# A minibinder on the surface of a cytochrome P460 domain

The surface we are looking at is built from a short helical stretch, the loops on either side of it, and some neighbouring strands. It offers a binder aromatic rings to lean on, charged side chains to pair with, and backbone groups available for hydrogen bonds. It belongs to a cytochrome P460 domain-containing protein from Methylobacterium.

Here is the target sequence: MLAQQVRSANVAETPRASVGLVDVAGTMRLPLDYRAAYQFLGTWAVASDTVPGSKEMHTVYVSPGAIDEYRANGRFKNGTVLVKEVFNAESEDMTTGRVSRAAGLAGWFMMVKDDRGSYPGNPLWGDGWGWAWFDKGSPDKTKTLDYRQECLGCHTPAQATDWLYVKGYPVLAR

And here is our starting minibinder, 69 residues long: GIDYDEVRDLVDGDPEAIRLFERLNRLSEEYARLFLAQRRAGRRLGIDISARRTLRVLVKFAERQQAAQ

Backbone model:
């Protein structure tokens, strides 16, 4: 009669979504499983200046549970991760009209919520977030050197909504 | 300080963008510096963002900030 083997379960803490993605110095790594593990948050179509249609299509994913948490509390909790895919776009006429669609990937923009000032002196962290851009050719190392120089020019108008353009994410509304 | 030769280079010589930048700088030197920093970063990273559209958004934002004071 074989004895029943019961694995001792470690006492599990519910890890924040950023666990394993941010080291002790604040170095961020892209969560490459985001399409499988994250929730789709929303999409953006960036208009072309020269031809009808879009020049880029952006798709945004957020770490699991974050949509419900935002709907309940009006904010993302510490450790929440957002990943934005940046695609070049192609436009063509189809039976539904002029259509723009995602084509080649250019890279990813990553944000990690940090409302504790966890990485003082690190130029990628501030204003309640970690900020990182990853080129398609370098998915394992961010090219961002300083978020104030590289990200705030685009995000400053969204300061009142926690540096996020939440109008692009209607699923966050109650 | 603003180096207007650099401004012209960063907006590819677009006269409308130059006028918008001058207006932005009069409204907010801070937002003007953020715009230039973003342009330098975009060149380094190969990110293609419309200078005109960005400046229109920042000018409108800066005007609203002044009106709210």
């Amino acid at each position: 009669m074989l004895a029943q083997q019961v694995r001792s379960a470690n006492v599990a803490e519910t890890p924040r979504a950023s666990v394993g993605l941010v080291d002790v110095a604040g170095t961020m790594r892209l969560p490459l499983d985001y399409r499988a593990a994250y929730q789709f948050l929303g999409t953006w179509a960036v208009a072309s200046d020269t031809v009808p249609g879009s020049k880029e299509m952006h798709t945004v994913y957020v770490s699991p549970g974050a949509i419900d948490e935002y709907r309940a509390n009006g904010r993302f909790k510490n450790g929440t991760v957002l990943v934005k895919e940046v695609f070049n776009a192609e436009s063509e006429d189809m039976t539904t009209g002029r259509v723009s669609r995602a084509a080649g990937l250019a890279g990813w923009f990553m944000m990690v919520k940090d409302d504790r000032g966890s990485y003082p002196g690190n130029p990628l962290w501030g204003d309640g977030w970690g900020w990182a851009w990853f080129d398609k050719g370098s998915p394992d190392k961010t090219k961002t050197l300083d978020y104030r120089q590289e990200c705030l020019g685009c995000h400053t108008p969204a300061q009142a909504t926690d540096w996020l353009y939440v109008k692009g994410y209607p699923v966050l509304a109650r | 300080g603003i180096d207007y030769d650099e401004v012209r280079d960063l907006v590819d010589g677009d006269p409308e963008a130059i006028r918008l930048f001058e207006r932005l700088n009069r409204l907010s030197e801070e937002y003007a510096r953020l715009f230039l920093a973003q342009r330098r970063a975009g060149r380094r990273l190969g990110i293609d963002i419309s200078a005109r559209r960005t400046l229109r958004v920042l000018v409108k934002f800066a005007e609203r900030q002044q009106a709210a004071q």

Every structure and every change in binding we discuss comes from a computer model assessing predicted interfaces, and none is measured.

At the start, the binder's helix 3 lies along the target's helical stretch, from Q149 to T156, and its end reaches the target's W133 and K143. The binder's next loop meets target W133 and K55, and helix 4 passes target D49 on its way to P157. Each mutant is made from the best design so far, which I call the parent, and is compared with it.

## The face of helix 3

We begin with A41D/L45F. Judged against the parent, its predicted hold on the target is far looser. In the parent, the binder's A41 sits against target E150, while L45 rests on target W133 and K143. The model cannot place the mutant reliably, so we have no new contacts to inspect. An aspartate beside E150 would plausibly be repelled, and the rigid phenylalanine might fit poorly, but we cannot separate those effects.

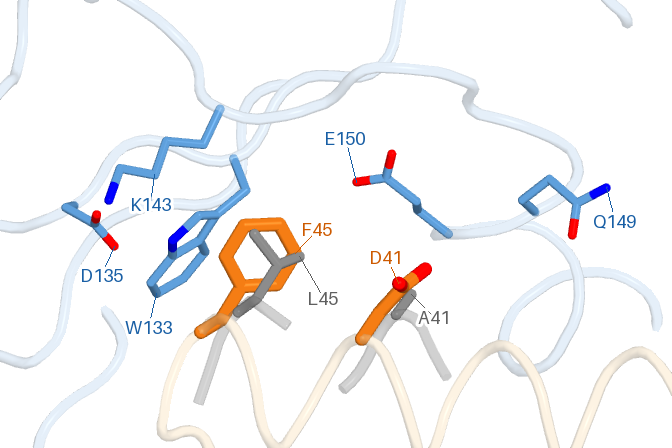
A41D/L45F near target W133, D135, K143, Q149 and E150, with old side chains in gray, new ones in orange and target residues in blue. Dashes in these pictures mark polar contacts in a single prediction; the text goes by what most predictions agree on, which may be fewer bonds.

For Y31W/L34M, predicted binding is lower. The parent's Y31 lies on target T156, and its L34 on target L152. The replacements keep an aromatic ring and a greasy chain at these positions, yet no dependable arrangement emerges. Perhaps shape matters here, since tryptophan is bulkier than tyrosine and methionine is more flexible than leucine.

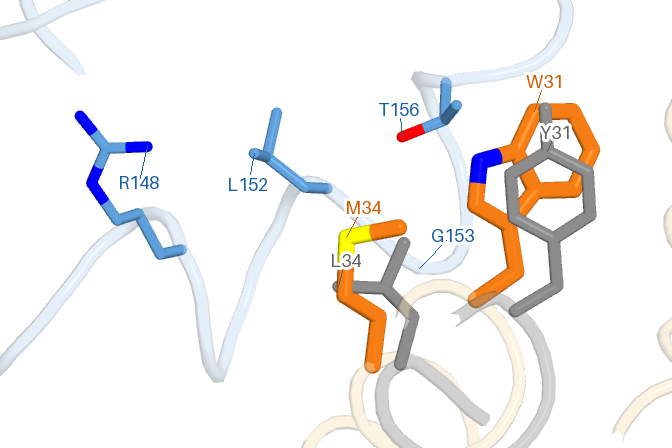
Y31W/L34M beside target R148, L152, G153 and T156.

After A37S/Q38V, modelled binding moves downward. The binder's A37 normally touches target Q149, while Q38 makes a backbone-to-backbone hydrogen bond with that residue and leans on target C154. Where the new side chains go is uncertain. Serine and valine both favor a helix less than the residues they replace, which may unsettle this segment.

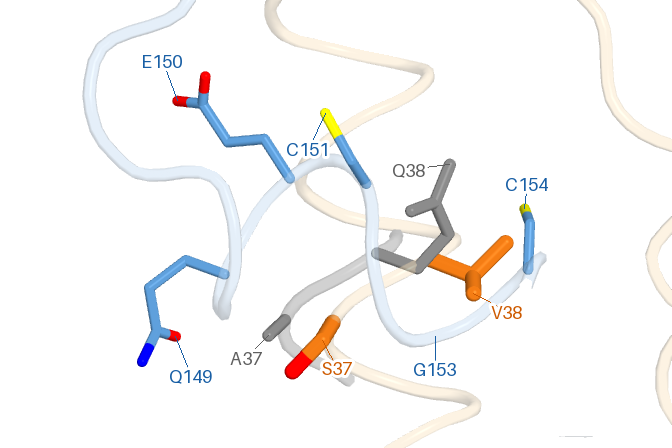
A37S/Q38V with target Q149, E150, C151, G153 and C154.

Now take Y31S/Q38H. The model says this pair weakens the interface, and it gives no trustworthy picture of the complex. Serine removes the ring that covers target T156, and histidine puts a stiff ring where flexible glutamine meets target Q149 and C154. Either could account for the loss.

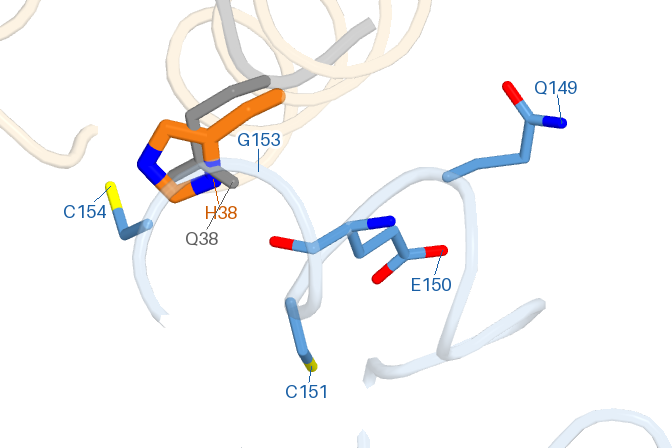
Q38H alongside target Q149, E150, C151, G153 and C154.

## The charged contacts and their neighbours

The R44Y/R53Q mutant is expected to bind less avidly than the parent. The binder's R44, near the end of helix 3, is a busy residue: it forms a salt bridge with target E150, hydrogen bonds to the backbone of target K143, and lies against target L145. On helix 4, R53 pairs with target D49. The mutant's placement is unresolved, but neutral side chains cannot make those salt bridges, and that is a likely cost.

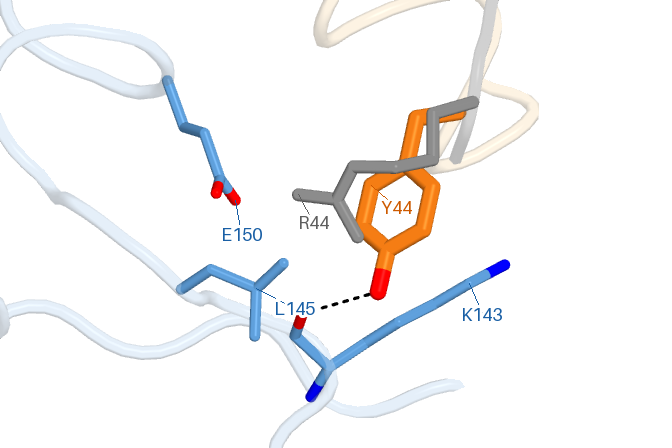
R44Y near target K143, L145 and E150.

With R44K/I47F, the computed hold on the target is looser than the parent's. Lysine keeps the positive charge facing target E150, though it lacks arginine's broad, flat hydrogen-bonding group. In the binder's loop, phenylalanine enlarges the side chain that rests on target W133. Without a reliable structure, we cannot tell which difference matters.

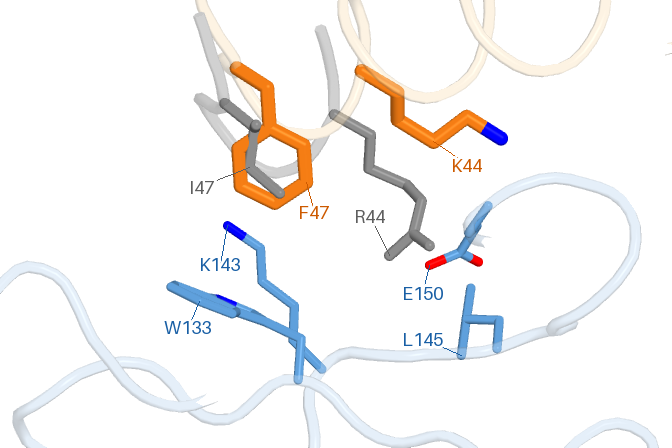
R44K/I47F with target W133, K143, L145 and E150.

For Q38S, back in the middle of helix 3, predicted binding is about steady. The parent's backbone bond to target Q149 and its packing on C154 give way to a serine that only grazes target Q149 and G153. I infer that, in this parent, the long glutamine side chain contributes little.

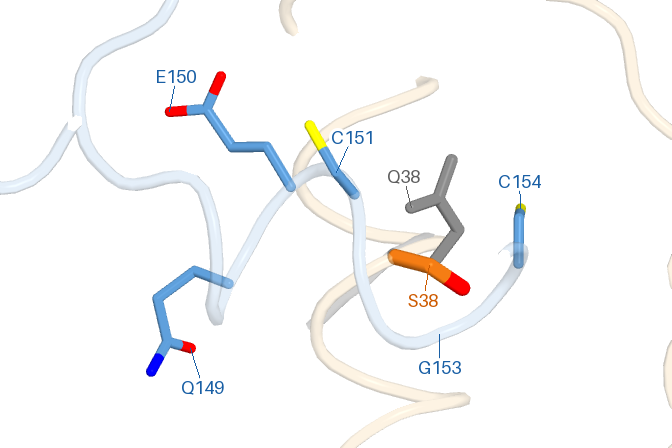
Q38S beside target Q149, E150, C151, G153 and C154.

Per the model, binding after R44A/S50G moves sharply downward. Alanine cannot reproduce the arginine's reach to target K143, L145 and E150. Glycine removes the hydroxyl that bonds to target D49, and may also make the binder's loop floppier. No convincing bound arrangement is found, so these remain inferences from the parent.

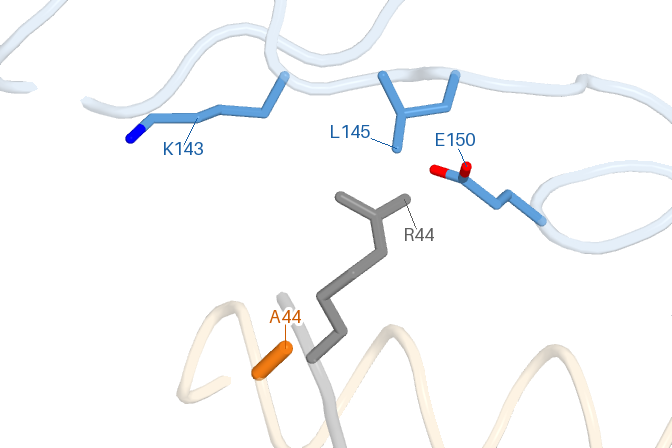
R44A alongside target K143, L145 and E150.

Next is R44D/D48E, which the model says greatly weakens the interface. Position 44 now presents a negative charge where the parent pairs with target E150. The binder's D48 holds target K55 through a salt bridge and a backbone hydrogen bond, and glutamate keeps its charge while lengthening its reach. I suspect the charge reversal, but the replacements come together and their contacts cannot be assigned.

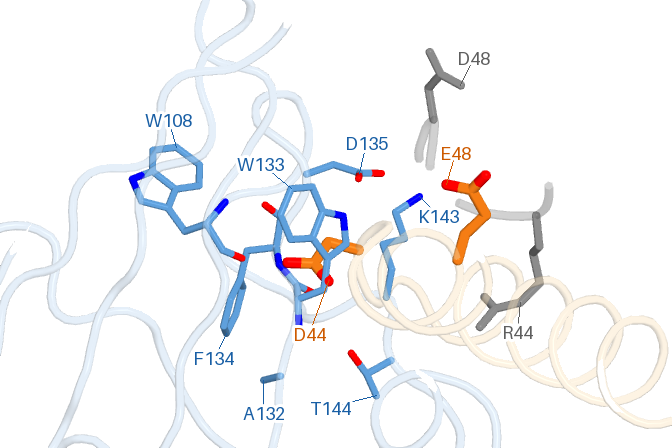
R44D/D48E laid onto the parent's pose, with target W108, A132, W133, F134, D135, K143 and T144.

## Around the target's tryptophan

The L45Y mutant should, by prediction, bind more avidly than the parent. Leucine touches target W133 and K143. Tyrosine keeps those contacts, adds target F109, and hydrogen bonds to target T144 and E150. This patch mixes aromatic and polar groups, so a ring tipped with a hydroxyl seems well matched to it.

The neighbours adjust too. The binder's I47 now reaches target F109, and R44 gains a bond from its own backbone to target K143 while losing touch with L145. The binder's Q38 loses its backbone bond to target Q149. We carry L45Y forward in the new parent.

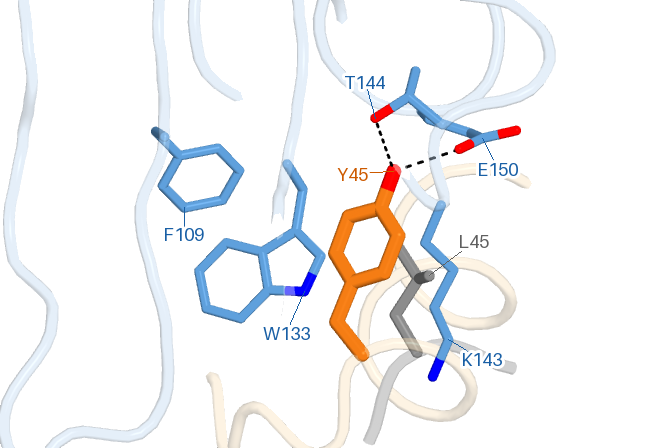
L45Y among target F109, W133, K143, T144 and E150.

For L34E/Y45L, computed binding is much lower, and the binder has no settled position. Going back to leucine gives up the tyrosine's ring and its bonds to target T144 and E150. Meanwhile, a charge replaces the binder's L34, which in this parent lightly brushes target R148, L152, G153 and T156. The drop is larger than the gain from L45Y, suggesting that the glutamate carries a cost of its own.

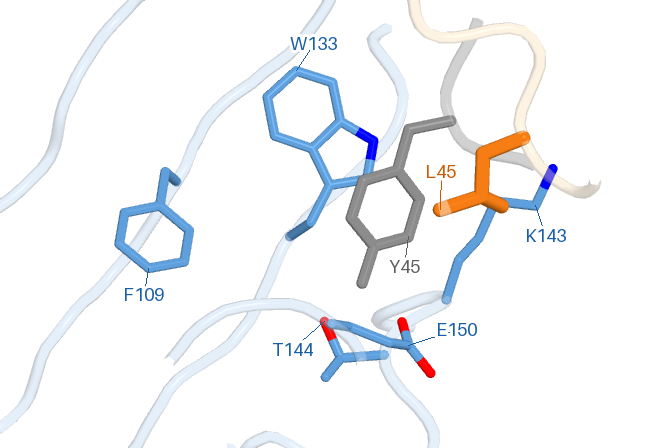
Y45L with target F109, W133, K143, T144 and E150.

For Y45S/I47S, predicted binding is also much lower. In the parent, both side chains cover target F109 and W133. We have no dependable view of the serines, but they are probably too small and polar to bury those rings. Although serine has a hydroxyl, it is unlikely to reach target T144 and E150 as tyrosine does.

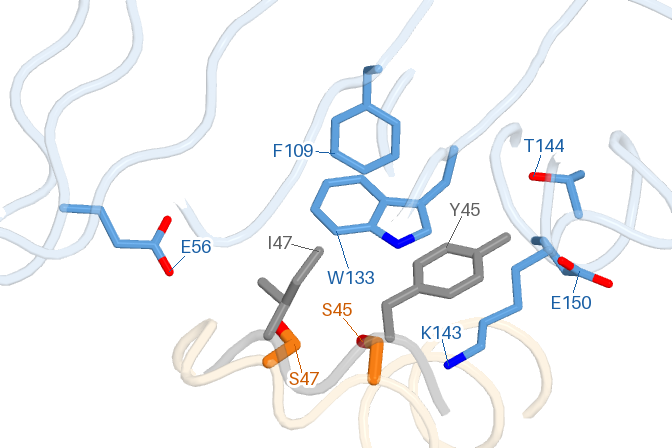
Y45S/I47S laid onto the parent's pose, with target E56, F109, W133, K143, T144 and E150.

## The target's helical stretch and the binder's loop

After Y31H/S50E, modelled binding moves downward. Histidine only skims target T156, where tyrosine packs against it. In the binder's loop, E50 gains a salt bridge with target K55, but it loses serine's hydrogen bond to target D49 and brings a negative charge close to that aspartate. The repulsion, the thinner packing, or both may outweigh the new pairing.

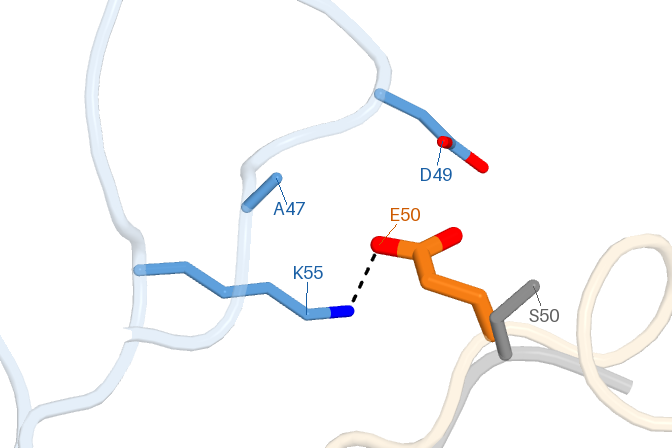
S50E near target A47, D49 and K55.

Now consider Y31F/R39M. The model says it greatly strengthens the interface. The binder's F31 lies on target T156 just as tyrosine does, and position 39 makes no lasting target contact as either arginine or methionine, so the local contacts do not explain the gain.

The visible difference is at the binder's Q38, which gains hydrogen bonds to the backbone of target E150 and G153 and settles against C151. Helix 3 may be seating itself differently, though we cannot credit either replacement alone. Both go into the new parent.

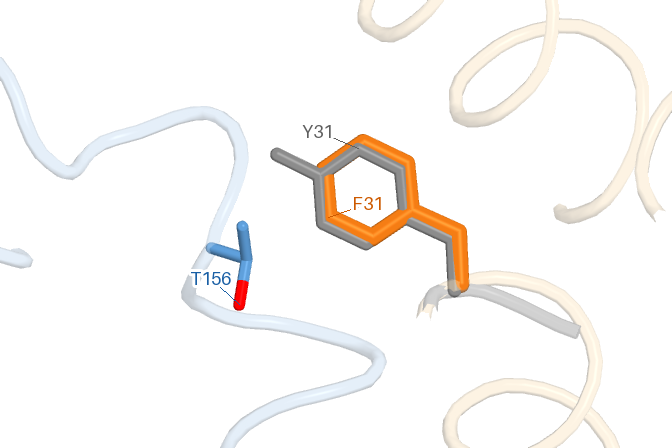
Y31F beside target T156.

The L34K mutant is expected to bind less avidly than this parent. Lysine trades leucine's glancing contacts for a hydrogen bond to target T156. One turn along the helix, however, the binder's Q38 loses its contact with target C151 and its bonds to the backbone of G153 and C154. The new bond appears to come at the expense of a more valuable network next door.

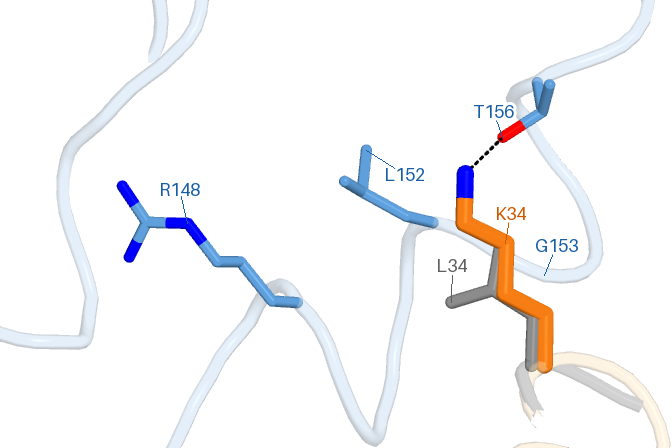
L34K with target R148, L152, G153 and T156.

With Q38T, the predicted hold on the target is looser. Glutamine bonds to the backbone of target E150, G153 and C154, whereas threonine makes only faint contact with target Q149, G153 and C154. The binder's L34 gains packing on target L152 and G153, but R44 loses its salt bridge with target E150.

Threonine is probably too short for the job. Recall that the even smaller serine makes little difference in the starting design. There, Q38 has not yet formed this network, so the value of a side chain seems to depend on its parent. Threonine's branching may also suit the helix poorly.

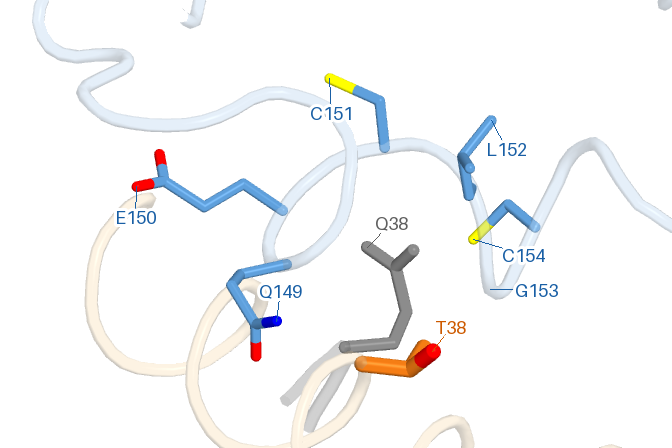
Q38T alongside target Q149, E150, C151, L152, G153 and C154.

## The face of helix 4

For T54F/F61Y, predicted binding is higher. The binder's T54 has no consistent contact with the target, while phenylalanine reaches across to G153 and C154. Because glycine has no side chain, a flat ring can come close to the backbone there. The binder's Y61 keeps the packing on target T156 and P157 and adds a hydrogen bond to the backbone of T156, although V57 loses contact with target P157. Either replacement could supply the gain, and both are kept.

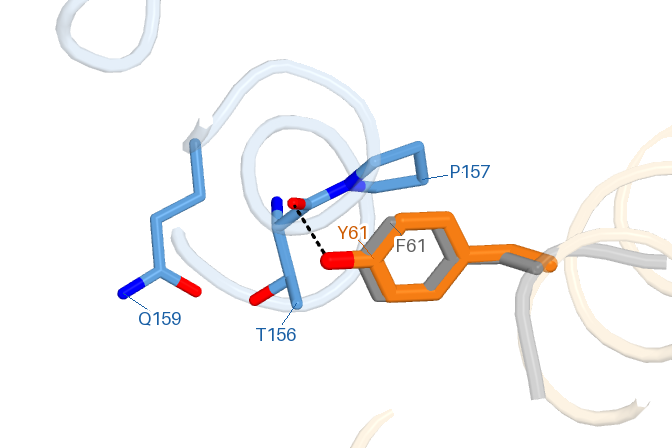
F61Y near target T156, P157 and Q159.

## The whole interface

The best design overall carries Y31F/R39M/L45Y/T54F/F61Y. It is predicted to bind far better than the starting design, and the model is confident about its interface.

Here is its sequence: GIDYDEVRDLVDGDPEAIRLFERLNRLSEEFARLFLAQMRAGRRYGIDISARRFLRVLVKYAERQQAAQ

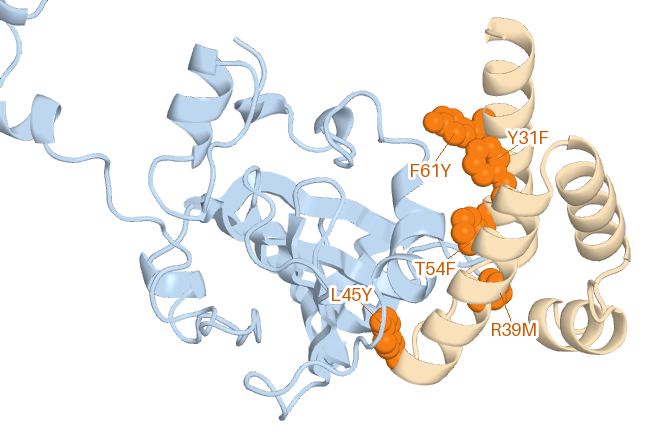
The final complex, with the target in pale blue, the binder in pale orange and the side chains of Y31F/R39M/L45Y/T54F/F61Y as orange spheres.

So what does this target want from a binder? At its F109 and W133, the predictions favor substantial hydrophobic side chains: isoleucine at binder position 47 and tyrosine at 45, whose hydroxyl also reaches target T144 and E150. Beside them, they favor arginine at 44 to pair with target E150, and a small alanine at 41. The binder's D48, S50 and R53 complement target K55 and D49, though these positions, like 41, 44 and 47, are only ever changed in pairs.

Along the target's helical stretch, the predictions favor glutamine at binder position 38, long enough to bond to the backbone, with leucine retained at 34. They also favor aromatic cover from target G153 to P157, supplied by the binder's F54 and Y61 together and by F31, which arrives with M39.

The designs they disfavor put acidic side chains beside target E150 or D49, shrink the cover on the aromatic patch, or place a charge at binder position 34. They also caution against any new hydrogen bond that disturbs the network around the binder's Q38.